# Two Helices on a Greasy Groove: Reading a Modelled Interface

How does a small protein hold on to a surface that is mostly oily but dotted with charge? Leucines and a proline invite hydrophobic side chains, while a glutamate here and an arginine there ask for a partner of opposite charge. A binder has to serve both demands with the same two helices.

The target is a methylated-DNA--[protein]-cysteine S-methyltransferase from unclassified Ferrovum, and the chain shown may be one domain of it. Enzymes of this family repair alkylated DNA by moving the alkyl group onto one of their own cysteines. Every structure and every outcome below comes from computation; nothing here was measured at the bench.

Target sequence: MTNSIYFYITRLSPWGYMGVVCEGTTLLRIDVKSSLEELHLFLLSHYPLMEQSNILKTIADEVIHLIHNPTYVIHNAYRLEGTVFQQKVWHAILTIPVGSVKTYQVIAQEIRHTRAVRAVGTACGANPLPFIVPCHRVVGSSGKLGGFGLGIEFKRELLAKEGITYFL

The binder is a minibinder of 72 residues.

Starting design: MPLAEMTDAELRRLYKRARRYLRRYLRRRRRRRDDDDDDDADDDDDDEDIIIFARLVALILTEIALREEADQ

This is the structural model for those sequences.
């Protein structure tokens, strides 16, 4: 048996709206979209029977606190759901400390799939829990910032908050 | 009728109805997958209906959220 899927959406200025999705109170997904309708559609594509719940406001507030304070350690339980390969990538990303970055190639090397650099990038883009799994700290080689599922300017601001400003 | 012209009560009733249809189509799709006759035209109709009602649910949720924001 599984618990019901709940969601809560709040503004995240200036980027738009942030949604959190939980099974019970266990966090499963965070997403940010500039459009509220787009965010609802995106979350419904993953959780078509999700229900809004104001109980999750406290969880959303904790995520917002993490976004603004990157050394904060999230207290709410979360669960990463994905393939074995995705799990390896996300767990390697979890080891990147605040103020540091790793390249996609270094991540591929760490998970012992040195030729899977493109697949590492795809796994980063599929990260269901951005900010908690800090995929914004994974960058391209030679000063290239790389992509970010929530937009490149958001990635730049997250890194700048961590003292990393040399990507242009 | 545009969602913006509906009362809060009408929106809530439409939301409940849309979710009921969505749940029904999701159950039908799961049962058909269990039968291993997965190229059925009815399966395509169920997927299309799921998309339609998921979009309707998204529009209703968006209208409700915008009204709540305006009340602040």
């Amino acid at each position: 048996m599984t618990n019901s899927i709940y969601f809560y959406i709040t503004r995240l200025s200036p980027w738009g709206y942030m949604g959190v999705v939980c099974e019970g109170t266990t966090l499963l997904r965070i997403d940010v979209k500039s459009s509220l309708e787009e965010l609802h559609l995106f979350l419904l594509s993953h959780y078509p029977l999700m229900e809004q719940s104001n109980i999750l406001k406290t969880i959303a507030d904790e995520v917002i606190h993490l976004i603004h304070n990157p050394t904060y350690v999230i207290h709410n339980a979360y669960r990463l759901e994905g393939t074995v390969f995705q799990q390896k990538v996300w767990h390697a990303i979890l080891t990147i400390p605040v103020g540091s970055v790793k390249t996609y190639q270094v991540i591929a090397q760490e998970i012992r799939h040195t030729r899977a650099v493109r697949a590492v990038g795809t796994a980063c883009g599929a990260n269901p829990l951005p900010f908690i799994v800090p995929c914004h700290r994974v960058v391209g080689s030679s000063g290239k910032l790389g992509g970010f599922g929530l937009g490149i300017e958001f990635k730049r601001e997250l890194l700048a908050k961590e003292g990393i400003t040399y990507f242009l | 009728m545009p969602l913006a012209e509906m009362t809060d009560a009408e929106l809530r009733r439409l939301y409940k109805r849309a979710r009921r249809y969505l749940r029904r189509y999701l159950r039908r799709r799961r049962r058909r997958r269990d039968d291993d006759d997965d190229d059925d035209a009815d399966d395509d109709d169920d997927d299309e209906d799921i998309i339609i009602f998921a979009r309707l649910v998204a529009l209703i949720l968006t209208e409700i959220a915008l009204r709540e924001e305006a009340d602040q």

In the starting model, helix 1 of the binder covers the target's loop. Binder L22 and L26 rest on target P48 and L49, R23 touches L49, and R19 pairs with target E51 while hydrogen-bonding to the backbone of L49. Helix 2 lies along the target's helical residues. Binder R55 and A58 meet L41, V57 meets L44, L59 meets E37, L61 fills the space by F7 and H40, and T62 and L66 reach L36. Near the end of that helix, binder E69 forms a salt bridge with target R11.

This design is the first incumbent. Each mutant is compared with the incumbent of the moment, and replaces it only if it ranks better.

## 1. Y to L at position 15, E to V at position 69

Problem: One mutation sits on helix 1, the other near the end of helix 2. Both replace a polar or partly polar side chain with a purely oily one. Does the interface gain?

Solution: The mutant ranks worse in silico, and the incumbent stays. Binder Y15 had only light contact with target M50 and E51, and L15 has no lasting contact. Binder E69 loses its salt bridge with target R11, and V69 merely grazes that residue. R19 gains a hydrogen bond to the backbone of M50, which does not make up the difference. A likely reason is that valine carries no charge to answer the arginine, though the two mutations are not separated here.

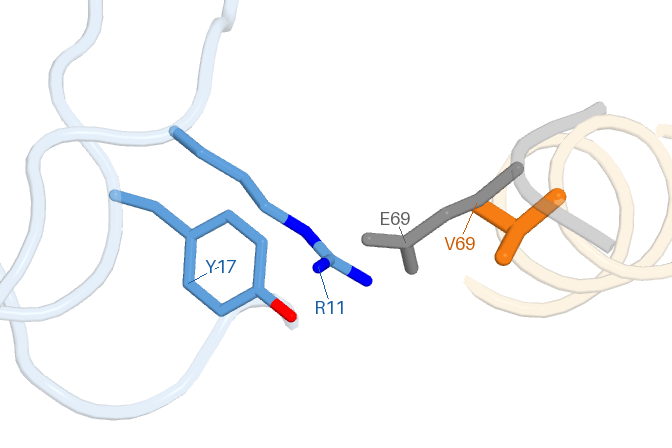
Close-up of E to V at position 69, with the old side chain in gray, the new one in orange, and target residues R11 and Y17 in blue. In every panel, a dashed line is a polar contact in that particular model; the text goes by what most predictions agree on, which may be fewer bonds.

## 2. L to Q at position 22, R to N at position 55, L to N at position 61

Problem: Three interface positions, one on helix 1 and two on helix 2, all receive neutral polar side chains. Can amides do the work here?

Solution: Predicted affinity falls by a large margin, and the incumbent stays. In the incumbent, binder L22 covers target P48 and L49, R55 lies on L41, and L61 sits against F7 and H40. With the mutations, the model no longer settles on a trustworthy placement, so there are no new contacts to read. Amides probably suit oily neighbors poorly, but which of the three mutations does the most harm cannot be told from this mutant.

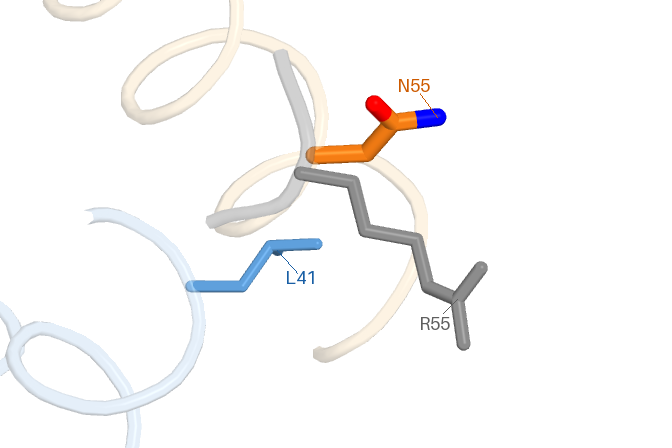
Close-up of R to N at position 55, with the variant laid onto the earlier design's pose and target residue L41 shown.

## 3. V to I at position 57

Problem: Position 57 is on helix 2, facing the target. Isoleucine is valine with one more carbon. Does the extra bulk matter?

Solution: The mutant ranks level with the incumbent, which stays. Valine rests on target L44, and isoleucine does the same. Both are oily and similar in size, which probably explains why the prediction hardly distinguishes them.

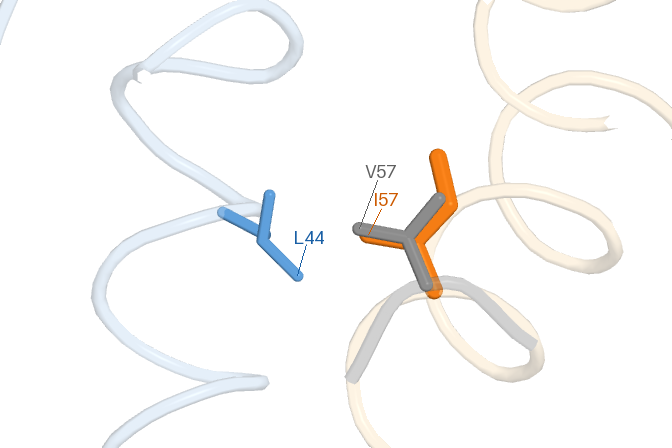
Close-up of V to I at position 57, with target residue L44 shown.

## 4. A to V at position 58

Problem: The next residue along helix 2 is a small alanine. Valine adds two carbons and stays hydrophobic. What follows?

Solution: This mutant underperforms in silico by a wide margin, and the incumbent stays. Binder A58 lies against target H40 and L41; with valine, the model loses any reliable pose. Since the character of the side chain is still oily, size is the likelier culprit: there may be no room for more than a methyl group.

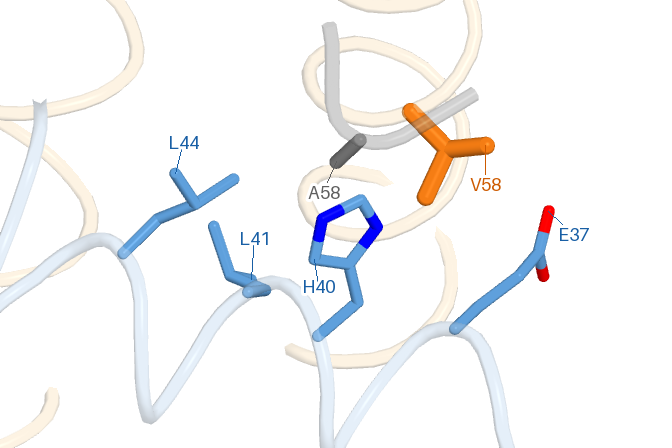
Close-up of A to V at position 58, with target residues E37, H40, L41 and L44 shown.

## 5. K to E at position 16, D to A at position 42

Problem: One mutation reverses a charge on helix 1, and the other removes a charge from the start of helix 2. Does either register?

Solution: Predicted affinity is essentially unchanged, and the incumbent stays. Neither position has a lasting contact with the target, before or after. With nothing nearby to answer, these changes of charge probably have little to act on.

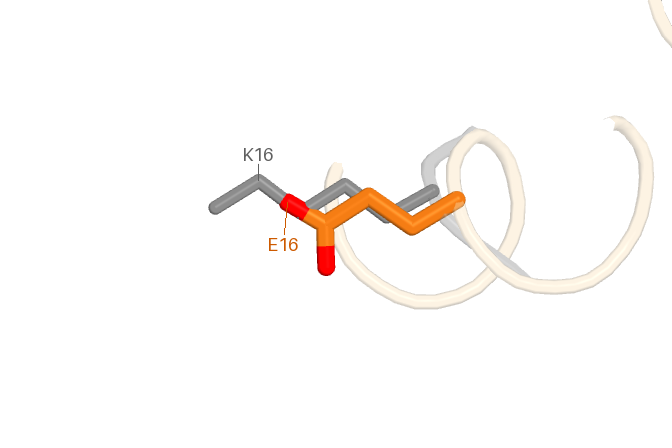
Close-up of K to E at position 16, where no target residue is close enough to be drawn.

## 6. R to Q at position 55

Problem: Position 55 on helix 2 now changes alone. Glutamine is polar like arginine, but shorter and uncharged. Is it an adequate stand-in?

Solution: Predicted affinity is far lower, and the incumbent stays. Binder R55 lies along target L41, and with glutamine the dependable pose disappears. This isolates the position: losing arginine is enough to do the damage. Its length or its charge may be what counts, but a single contact with a leucine does not fully explain so large a drop.

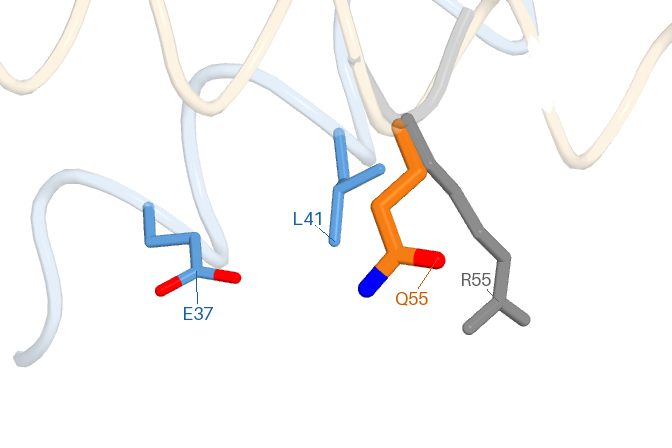
Close-up of R to Q at position 55, with the variant laid onto the earlier design's pose and target residues E37 and L41 shown.

## 7. I to E at position 51, L to A at position 59

Problem: Both mutations remove a large oily side chain from helix 2. One puts a charge in its place, the other only a methyl group. What does the interface make of that?

Solution: The mutant outperforms the incumbent in silico and takes its place, so E51 and A59 are carried forward in the binder. Position 51 has no lasting contact in either version. Binder L59 lay against target E37, and A59 scarcely reaches it. Leucine is a poor match for a charged glutamate, so little may be lost by trimming it. The contacts do not show where the gain comes from, and the two mutations share the credit.

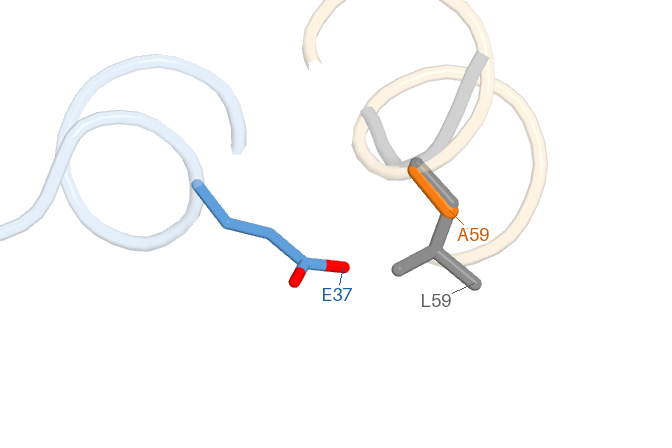
Close-up of L to A at position 59, with target residue E37 shown.

## 8. D to R at position 71

Problem: Position 71 is next to last in the chain, at the tail of helix 2. The mutation turns a negative charge into a positive one. Does the tail matter?

Solution: Predicted affinity increases, and the mutant becomes the incumbent, with R71 carried forward. Neither aspartate nor arginine holds a lasting contact with the target, so the contacts leave this gain unexplained.

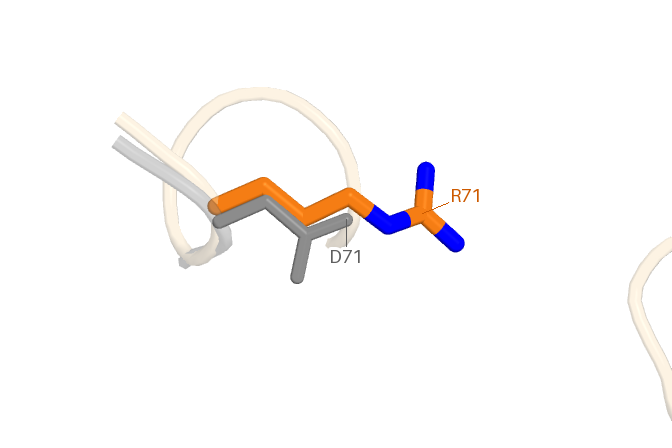
Close-up of D to R at position 71, where no target residue is close enough to be drawn.

## 9. A to S at position 4, F to L at position 53, A to Y at position 65

Problem: Position 4 is in the leading loop, and positions 53 and 65 are on helix 2. The largest change is at 65, where a methyl group gives way to an aromatic ring. What can a tyrosine do there?

Solution: The mutant ranks better and becomes the incumbent, so S4, L53 and Y65 are all carried forward. Positions 4 and 53 have no lasting contact before or after. Binder A65 only brushed target L36 and H40, whereas Y65 lies against I9, Y17 and L36. E69 also adds close packing against R11 to its salt bridge. A large aromatic side chain can cover more oily surface than alanine, which plausibly helps, though the three mutations arrive together.

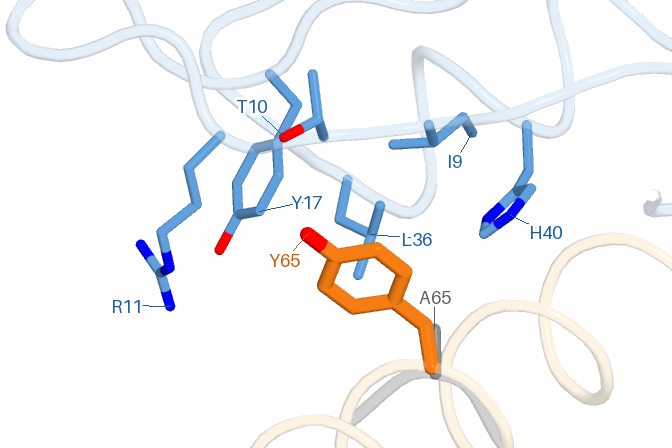
Close-up of A to Y at position 65, with target residues I9, T10, R11, Y17, L36 and H40 shown.

## 10. Y to K at position 15, L to H at position 61

Problem: A positive charge arrives on helix 1, and an oily residue on helix 2 becomes a polar ring. How do the two balance?

Solution: The mutant ranks worse, and the incumbent stays. Binder K15 forms a new salt bridge with target E51, and H61 still touches F7 and H40, as L61 did. E69, however, loses its packing on R11. Histidine is more polar than leucine and may suit the oily F7 less well. The new salt bridge does not rescue the pair, and the share of each mutation is unknown.

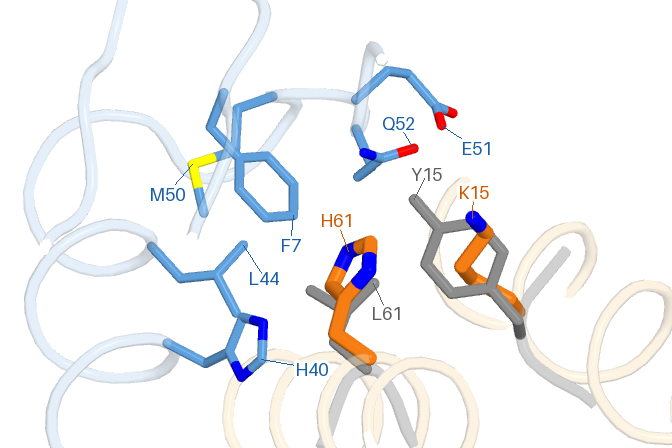
Close-up of L to H at position 61 and Y to K at position 15, with target residues F7, H40, L44, M50, E51 and Q52 shown.

## 11. A to N at position 54, L to S at position 61

Problem: Two helix 2 positions become polar, and at 61 the side chain also shrinks. Is the surface forgiving?

Solution: Predicted affinity decreases sharply, and the incumbent stays. Binder S61 keeps H40 but gives up F7. N54 has the same faint contact with target L41 and L44 that A54 had, and adds P48. On helix 1, R19 no longer packs against E51. A small polar serine probably fills an oily space badly, but N54 may share the blame.

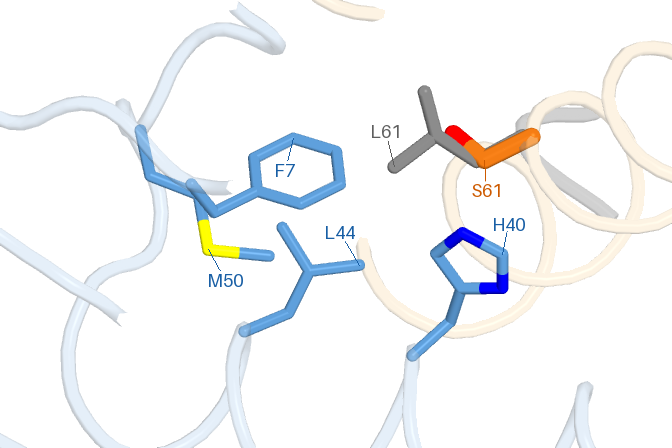
Close-up of L to S at position 61, with target residues F7, H40, L44 and M50 shown.

## 12. R to E at position 12, V to L at position 57, I to M at position 64

Problem: Helix 1 has a charge reversed, while helix 2 trades one oily residue for another at two places. Does anything shift?

Solution: The mutant and the incumbent come out level in silico, and the incumbent stays. Positions 12 and 64 have no lasting target contact in either version. Binder L57 touches L44 more weakly than V57 did, while L61 moves onto L44, and E69 loses its packing on R11. One oily contact may stand in for another here.

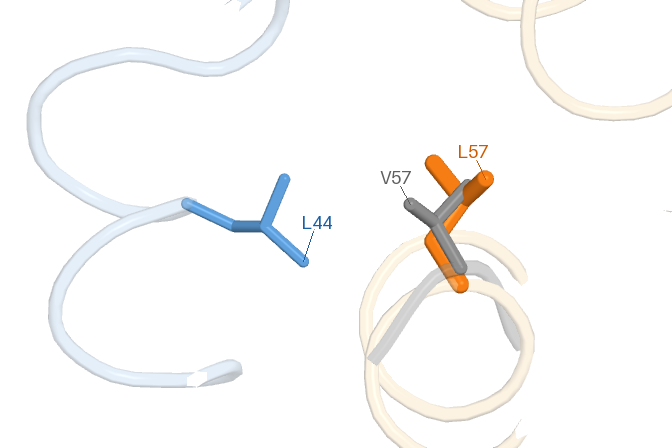
Close-up of V to L at position 57, with target residue L44 shown.

## 13. D to A at position 43, D to A at position 49

Problem: Two aspartates in the acidic early stretch of helix 2 become alanines. Does the target notice the missing charge?

Solution: Predicted affinity holds steady, and the incumbent stays. Neither position contacts the target, before or after, so the loss of two charges probably happens too far from the interface to count.

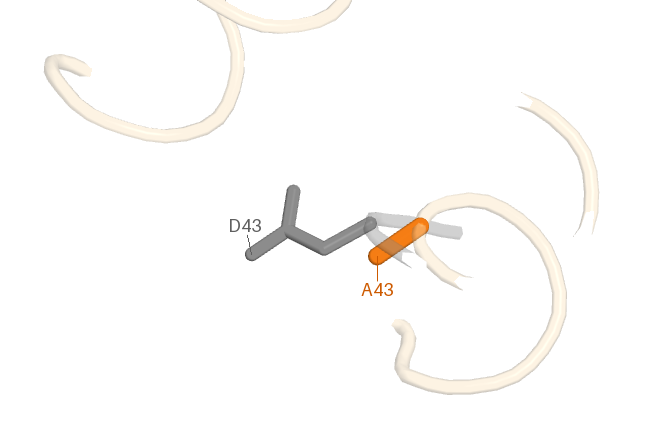
Close-up of D to A at position 43, where no target residue is close enough to be drawn.

## 14. D to A at position 43, V to L at position 57

Problem: Two mutations already seen in other company now appear together. Do they add up to something new?

Solution: They do not: the mutant ranks about equal to the incumbent, which stays. Position 43 remains out of contact. Binder L57 has only light contact with target L44 and P48, where V57 sat more firmly on L44. Leucine is still oily, which may be all this position asks.

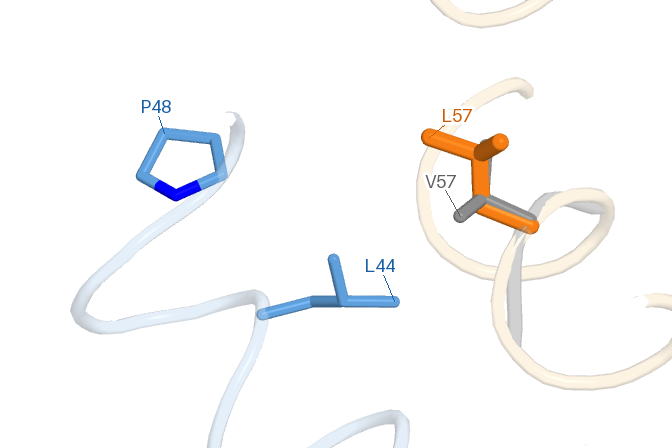
Close-up of V to L at position 57, with target residues L44 and P48 shown.

## 15. R to E at position 12, L to F at position 22, D to A at position 45

Problem: The main event is on helix 1, where a leucine becomes a larger aromatic residue at position 22. Can the loop accommodate it?

Solution: Predicted affinity is neither higher nor lower to any clear degree, and the incumbent stays. Positions 12 and 45 make no lasting contact. Binder F22 keeps P48 but loses L49. R19 now hydrogen-bonds to the backbone of P48 instead of L49, and loses its packing and salt bridge with E51. Phenylalanine remains hydrophobic, which may help to offset these losses, but the contacts alone do not settle why the result is level.

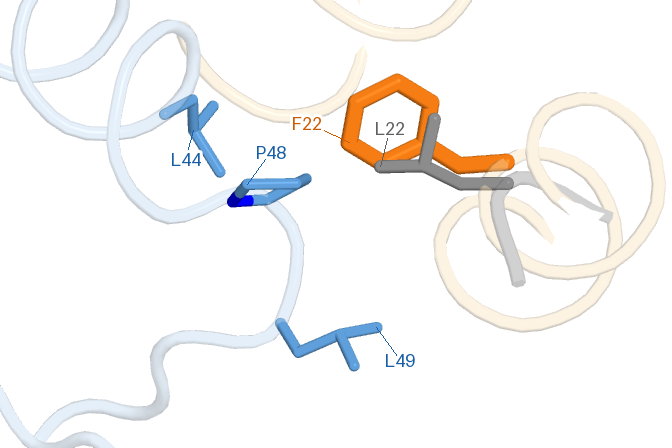
Close-up of L to F at position 22, with target residues L44, P48 and L49 shown.

## 16. Y to Q at position 65

Problem: Position 65 changes alone, from an aromatic ring to a flexible amide. Is the ring essential?

Solution: Apparently not, since the mutant performs on par with the incumbent in silico. The incumbent stays. Binder Y65 touches target I9, Y17 and L36. Q65 keeps I9 and L36, loses Y17, and gains a hydrogen bond to the backbone of I9, while E69 loses its packing on R11. The new polar contact may compensate for the smaller oily one.

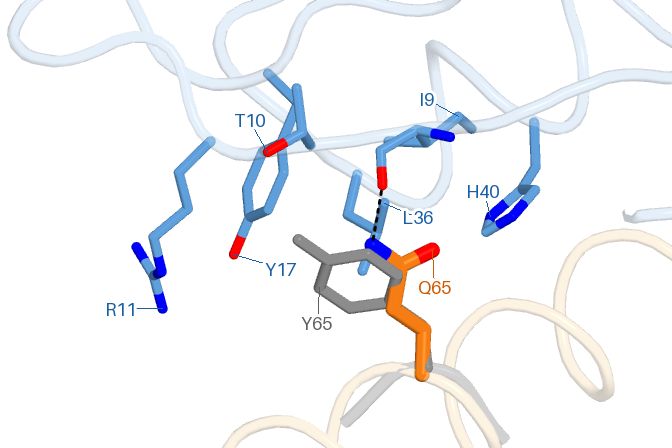
Close-up of Y to Q at position 65, with target residues I9, T10, R11, Y17, L36 and H40 shown.

## What this target wants from a binder

The overall best is the incumbent formed at the ninth mutant. It differs from the start by S4, E51, L53, A59, Y65 and R71, and its predicted affinity is far higher than that of the starting design.

Final design: MPLSEMTDAELRRLYKRARRYLRRYLRRRRRRRDDDDDDDADDDDDDEDIEILARLVAAILTEIYLREEARQ

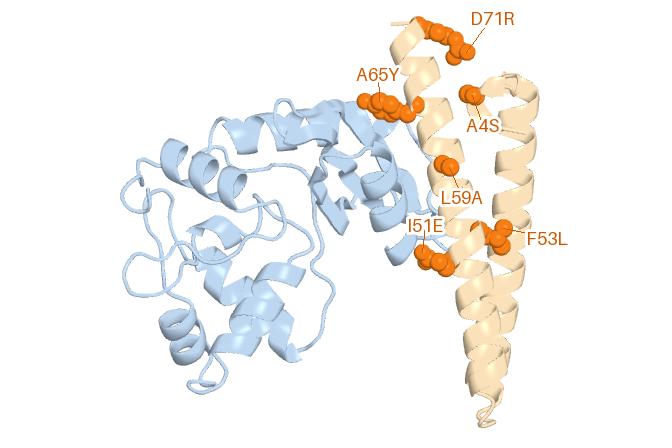
The whole final complex, with the target in pale blue, the binder in pale orange, and the side chains that differ from the start as orange spheres.

The predictions favor an oily core with charge at its edges. On helix 1, position 22 wants a hydrophobic side chain over target P48 and L49: phenylalanine is tolerated in company, while glutamine appears only in a mutant that fails badly. L26 adds to the same patch but is never tested.

On helix 2, position 55 wants arginine; glutamine alone is enough to spoil the model. Position 58 wants to stay small, as valine is strongly disfavored. Position 57 accepts valine, isoleucine or leucine. Position 61 favors leucine beside F7 and H40, since asparagine, histidine and serine all appear in weaker mutants, though always with other mutations. Position 65 can reach I9 and L36 with either tyrosine or glutamine.

At the edges, keeping E69 opposite target R11 looks prudent, although its loss was tested only alongside a change at position 15. R19 pairs with E51, yet one mutant without that salt bridge holds level. Away from the contacts, many charge changes are neutral, but R71 shows that a predicted gain can come without a visible contact to explain it.

What to avoid, then, is extra bulk at 58, a neutral replacement for R55, and polar side chains where the target offers oil.